Client: The target is ferredoxin from Alphaproteobacteria: MQHISPDMKSCIEACLACYSECLSTATGHCLQLGGKHVEPAHFKLMMACVEICRTSAHFMLIGTEHHKHTCRECAEICRQCAADCERIGDMESCVEACRRCAESCEQMAA

The starting nanobody is: QVQLVESGGGLVQPGGSLRLSCAASGFELKFYAMNWVRQPPGKGLEWVSDISFVYLTTTYVDSVEGRFTIIRDNDKKMVYLQMTSLKTEDTAVYYCAKDAVTPRRGVYDHEGQGTQVTVSS

Predicted complex (target, then binder):
């Protein structure tokens, strides 16, 4: 990590935190509650968020310049995921993790 | 609403120790890097230390390296600054800050009133 800028380190950590929070919530909390928490659109959106977050962290860690493209998409998906989690409820940590990650990724992609 | 409340400052002699506390509310601490900054008498804000939120990496301004330790406790929503071997040049008002040293706009309003540290013979 010493070879990575402070802003990129922060973005990597936001992505990893969002990845962890969303994946564990979807496969644990959401599956156990059922109903709205397993609606296909919601669940697919959480899986997309999980995937783009880990991919964005991966690209930043290996130092590829392609990270700006994945971070742009990550910001978009995380904003949508945060709104969807907030609409359904009982996922406050996911909402906050996604919003934090979206903000950081938007700045990284600029 | 985001709030940061600093405490634990006081008057100490050079070579002394203090532990500053920062109570955080209105946000989930575990998703943010946290900072200590200070304002010496008649000077602007100086960044002192930060701690990341996933890797828990700590960094320090050169002048406090080896003397100060930043600590976070996400469950208690607390951030601490353990200060040892205090010098007169450490005299300042100390503030904690959420993502503060390179703000992306709108987060600076959350700094509290700070806690005064005075190092004097």

Consultant: Every structure and binding effect discussed here is computed, not measured.

Client: Numbering each chain sequentially, what does the binder change V54H do?

Consultant: Predicted affinity is much lower. V54 rests against target E13 and hydrogen-bonds to it through the backbone, while the mutant has no reliable pose. The larger, more polar histidine may fit poorly.

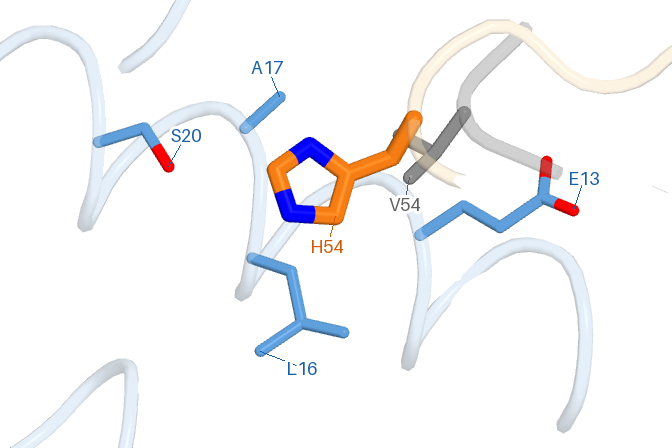
V54H near target E13, L16 and A17, with the old side chain gray, the new one orange and target residues blue. In every panel, a dashed line is a polar contact in that particular model; the text counts only contacts that most of the models share.

Client: And the smaller V54A?

Consultant: It also scores far below the baseline. No dependable structure emerges, but alanine plausibly offers too little surface to replace valine against target E13.

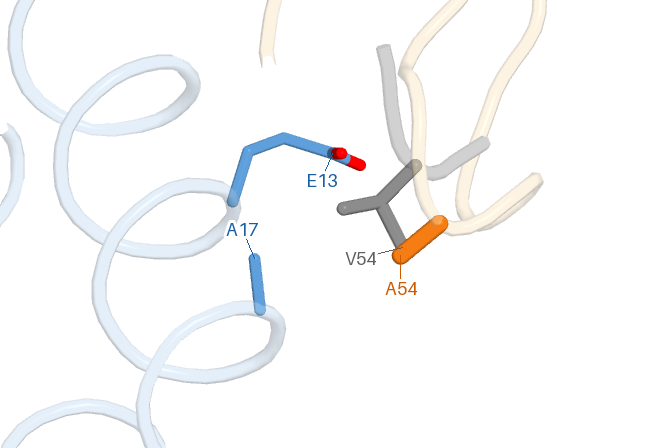
V54A beside target E13 and A17.

Client: What about S52N?

Consultant: Predicted affinity decreases sharply. The serine hydrogen-bonds to target E13, and the mutant cannot be placed with confidence. Asparagine can form hydrogen bonds too, but may be too long for this one.

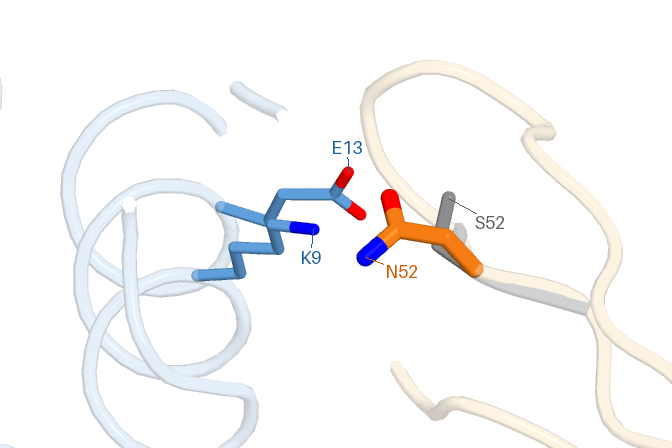
S52N laid onto the earlier design's pose, near target K9 and E13.

Client: How does Y32R fare?

Consultant: It scores below the baseline. Tyrosine hydrogen-bonds to target E96 and lies against target R100. Arginine keeps that packing and forms salt bridges with target E96 and E103, but brings its positive charge close to R100, which loses its backbone hydrogen bond with binder F31. Those costs seem to outweigh the new bridges.

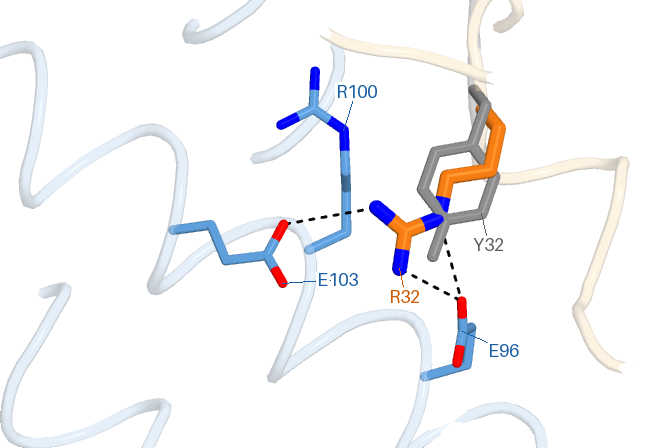
Y32R among target E96, R100 and E103.

Client: What happens with F31Y?

Consultant: It is predicted to destabilize the complex greatly. F31 nestles among the target's helical residues A17, E21, S93, E96 and A97, with a backbone hydrogen bond to R100. The mutant's placement is uncertain, though the site may lack room for an added hydroxyl.

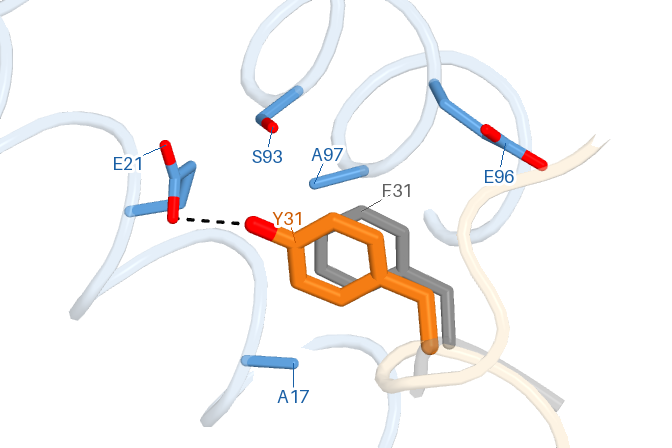
F31Y with target A17, E21, S93, E96 and A97.

Client: And K30P, next door?

Consultant: Predicted affinity is far lower, with no trustworthy pose. Proline cannot make lysine's salt bridge to target E21, and it also constrains the backbone. Either could be responsible.

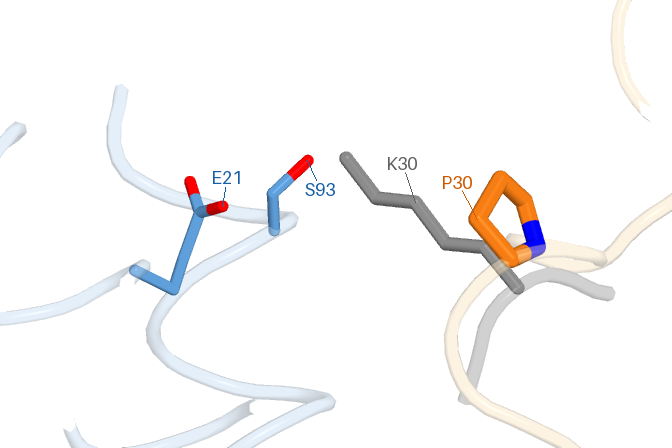
K30P near target E21 and S93.

Client: What does F31N do?

Consultant: Predicted affinity decreases steeply, and the binding geometry is unresolved. A small polar amide probably cannot replace the ring's packing against target A17 and A97.

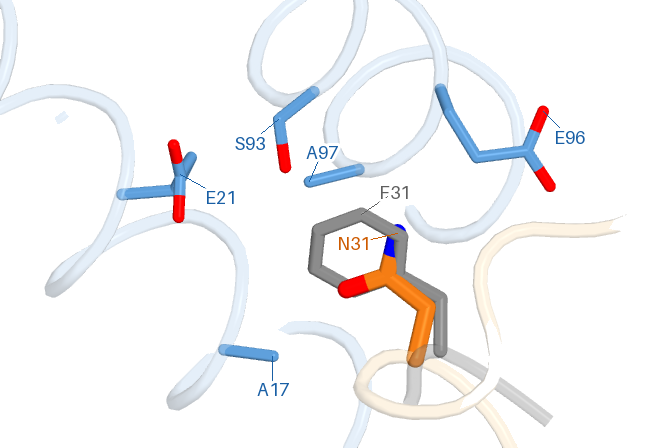
F31N with target A17, E21, S93, E96 and A97.

Client: How about Y55F?

Consultant: Predicted affinity increases, and this mutant becomes the baseline. Both rings touch target M1, E13 and L16, and the backbone hydrogen bond to E13 stays, so the contacts don't explain the gain. Perhaps phenylalanine is easier to bury beside methionine and leucine, having no hydroxyl to pull out of water.

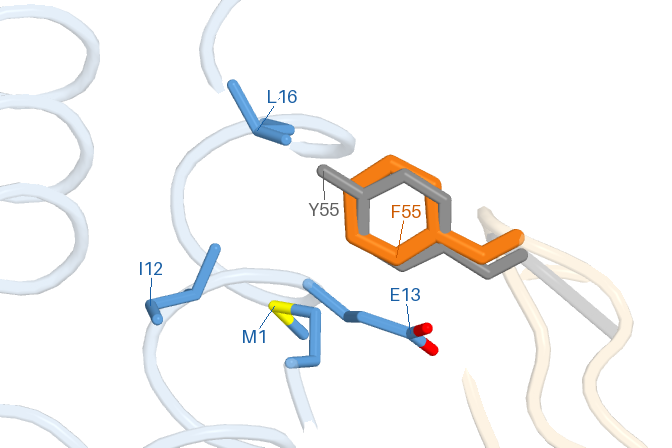
Y55F beside target M1, I12, E13 and L16.

Client: On that baseline, what does F31V give?

Consultant: A much lower predicted affinity. Valine still meets target E96 and A97 and keeps the backbone bond to R100, but no longer reaches A17, E21 or S93. Binder E28 gains contact with target S93, while binder V101 loses a backbone hydrogen bond to target S10. Valine appears too short to span the site.

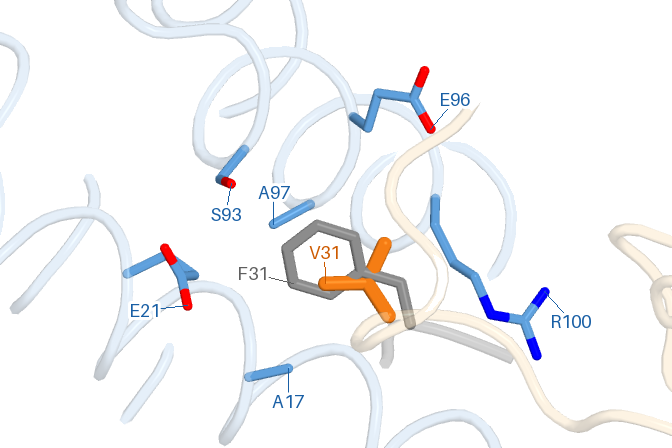
F31V with target A17, E21, S93, E96, A97 and R100.

Client: And F31E?

Consultant: It scores far below the baseline, without a credible pose. The change removes the ring and would put a negative charge near target E21 and E96, which likely repel it.

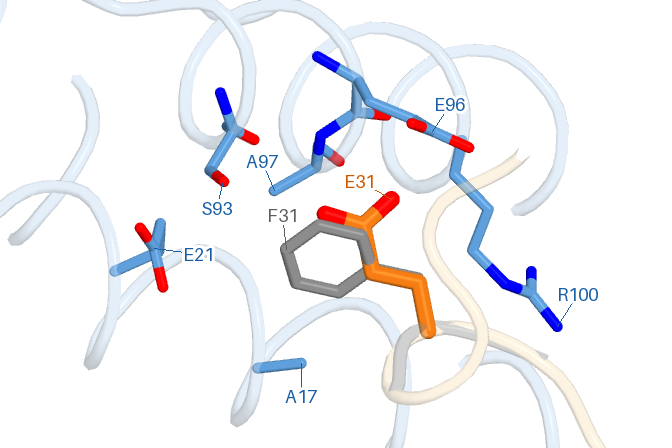
F31E laid onto the earlier design's pose, near target A17, E21, E96 and A97.

Client: What is the effect of E28F?

Consultant: It is predicted to stabilize the complex, and joins Y55F in the baseline. Glutamate hydrogen-bonds to target S93 but sits near the similarly charged target E96. Phenylalanine gives up that bond, keeps the backbone bond to E96 and lies across target E92, S93 and E96. Binder Y32 also gains packing against E96. Less repulsion and broader contact probably both help.

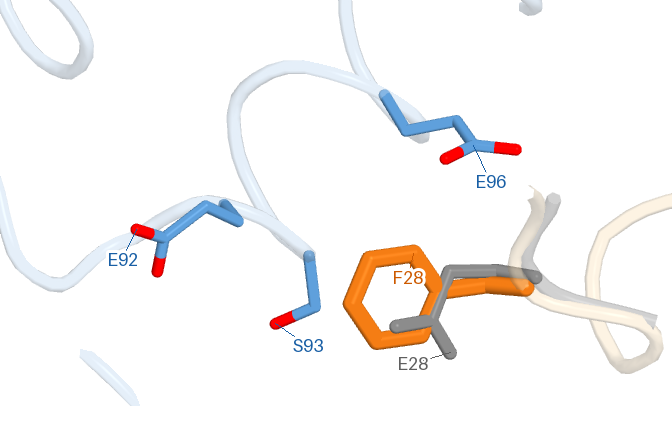
E28F beside target E92, S93 and E96.

Client: How does a larger ring, F31W, compare?

Consultant: Predicted affinity is far lower. Tryptophan retains most of phenylalanine's contacts and hydrogen-bonds to target S93. However, binder K30 loses its salt bridge to target E21, and binder F53 and V54 lose contact with target A17 and L16, respectively. The extra bulk seems to be accommodated at the expense of other contacts.

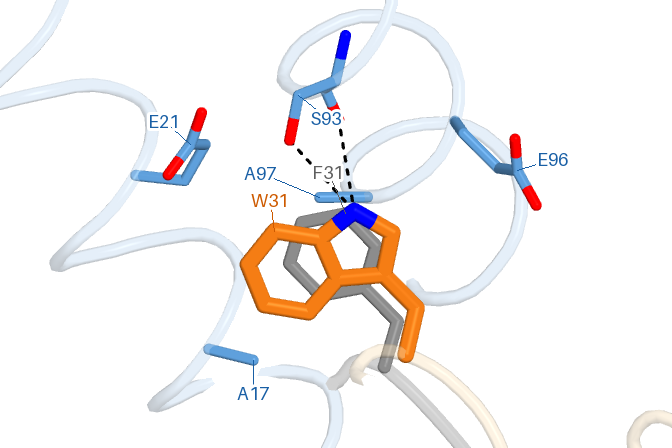
F31W with target A17, E21, S93, E96 and A97.

Client: What about V101P?

Consultant: Predicted affinity is essentially unchanged, so the baseline keeps valine, which touches target R100, E103 and S104. Proline packs against only E103 and makes a backbone hydrogen bond to R100, while binder T102 loses its hydrogen bond to target Q107. These differences may roughly cancel.

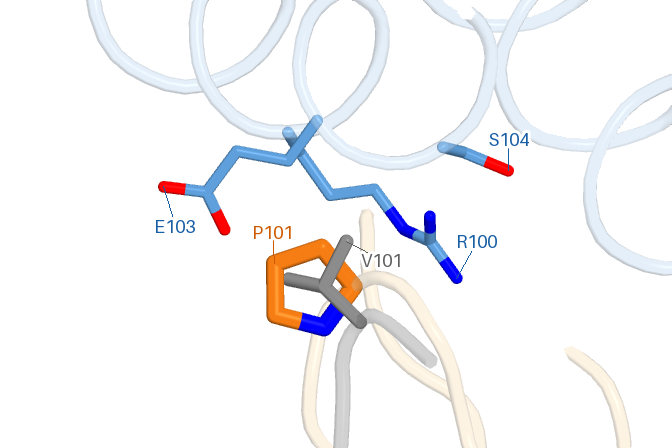
V101P near target R100, E103 and S104.

Client: And P103G in the same binder loop?

Consultant: This scores above the baseline and is carried forward. Proline rests on target S10, whereas glycine only grazes the target. Binder T102 trades its hydrogen bond to target Q107 for a backbone bond to target S104, and binder R105 gains packing against target P6 and a backbone bond to target D7. Glycine's flexibility may let its neighbours settle closer.

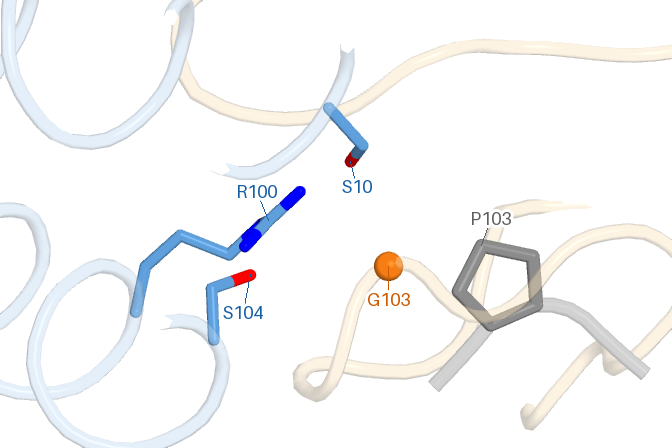
P103G near target S10, R100 and S104, with the old binder laid onto the new pose.

Client: What does Y32K do?

Consultant: Predicted affinity decreases greatly. The nanobody adopts a different pose, with lysine forming a salt bridge to target E21 in place of tyrosine's contacts with target E96 and R100. This suggests that tyrosine helps hold the binder's orientation.

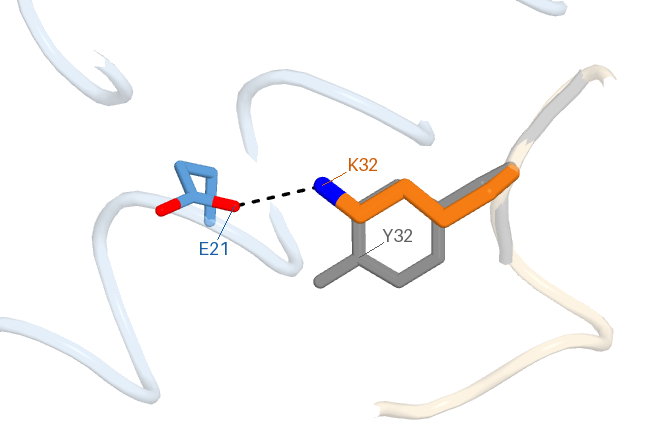
Y32K near target E21, with the old binder laid onto the new pose.

Client: And the uncharged Y32N?

Consultant: It is predicted to destabilize the complex severely. Asparagine hydrogen-bonds to target E96 and R100 but lacks the ring's packing against them. Binder D109 gains a salt bridge to target R100, though binder K98 brings a like charge near it. Binder V101 and T102 also lose backbone bonds, and binder R105 leaves target P6. Polar contacts alone apparently cannot replace the ring.

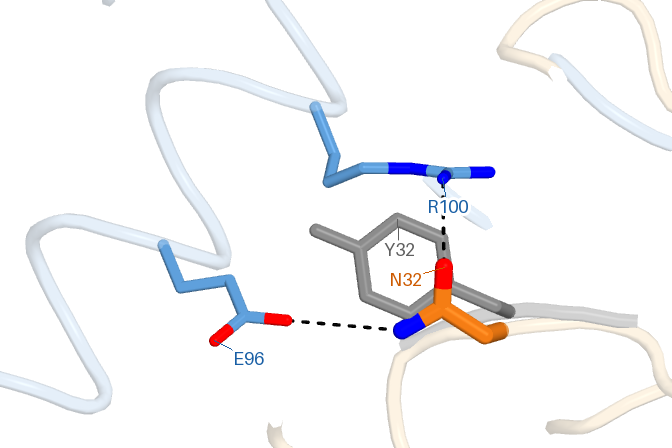
Y32N beside target E96 and R100.

Client: How does F55L fare?

Consultant: Predicted affinity is lower. In the current baseline, F55 touches target M1, I12, E13 and L16. Leucine keeps M1, E13 and the backbone bond but misses I12 and L16, so the ring's reach probably matters as well as its hydrophobicity.

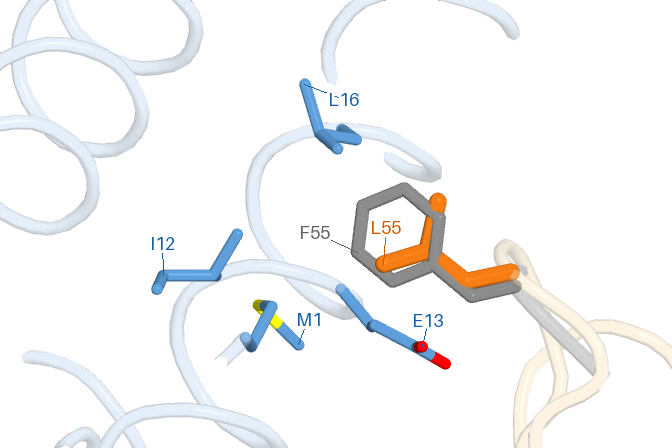
F55L beside target M1, I12, E13 and L16.

Client: Which design is best overall?

Consultant: The one combining E28F, Y55F and P103G, which has a confidently modelled interface and much higher predicted affinity than the start: QVQLVESGGGLVQPGGSLRLSCAASGFFLKFYAMNWVRQPPGKGLEWVSDISFVFLTTTYVDSVEGRFTIIRDNDKKMVYLQMTSLKTEDTAVYYCAKDAVTGRRGVYDHEGQGTQVTVSS

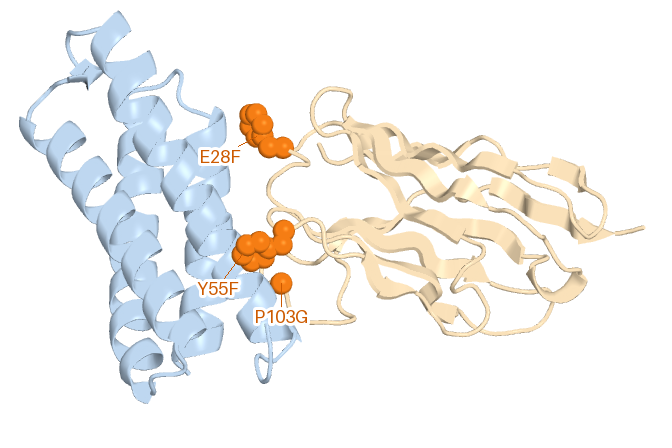
The final complex, with the target pale blue, the binder pale orange and side chains differing from the start as orange spheres.

Client: So what does this target want from a binder?

Consultant: The predictions favor well-fitted aromatic rings against its helices: phenylalanine at binder position 28 over target E92, S93 and E96, at 31 between target A17 and A97, and at 55 beside target I12 and L16. Position 31 looks especially selective, since smaller, larger, polar and charged replacements all score far lower. At 32, they favor tyrosine, which combines packing with a hydrogen bond to target E96.

They also favor keeping binder K30 paired with target E21, and preserving the hydrogen bonds around target E13, made by the small binder S52 and through the backbone at positions 53 to 55, with valine at 54. Glycine is preferred to proline at binder 103, while 101 tolerates proline.

The changes to avoid are an acid beside target E96, a base at binder 32, proline at 30, and swaps that add polar contacts while disturbing the surrounding fit.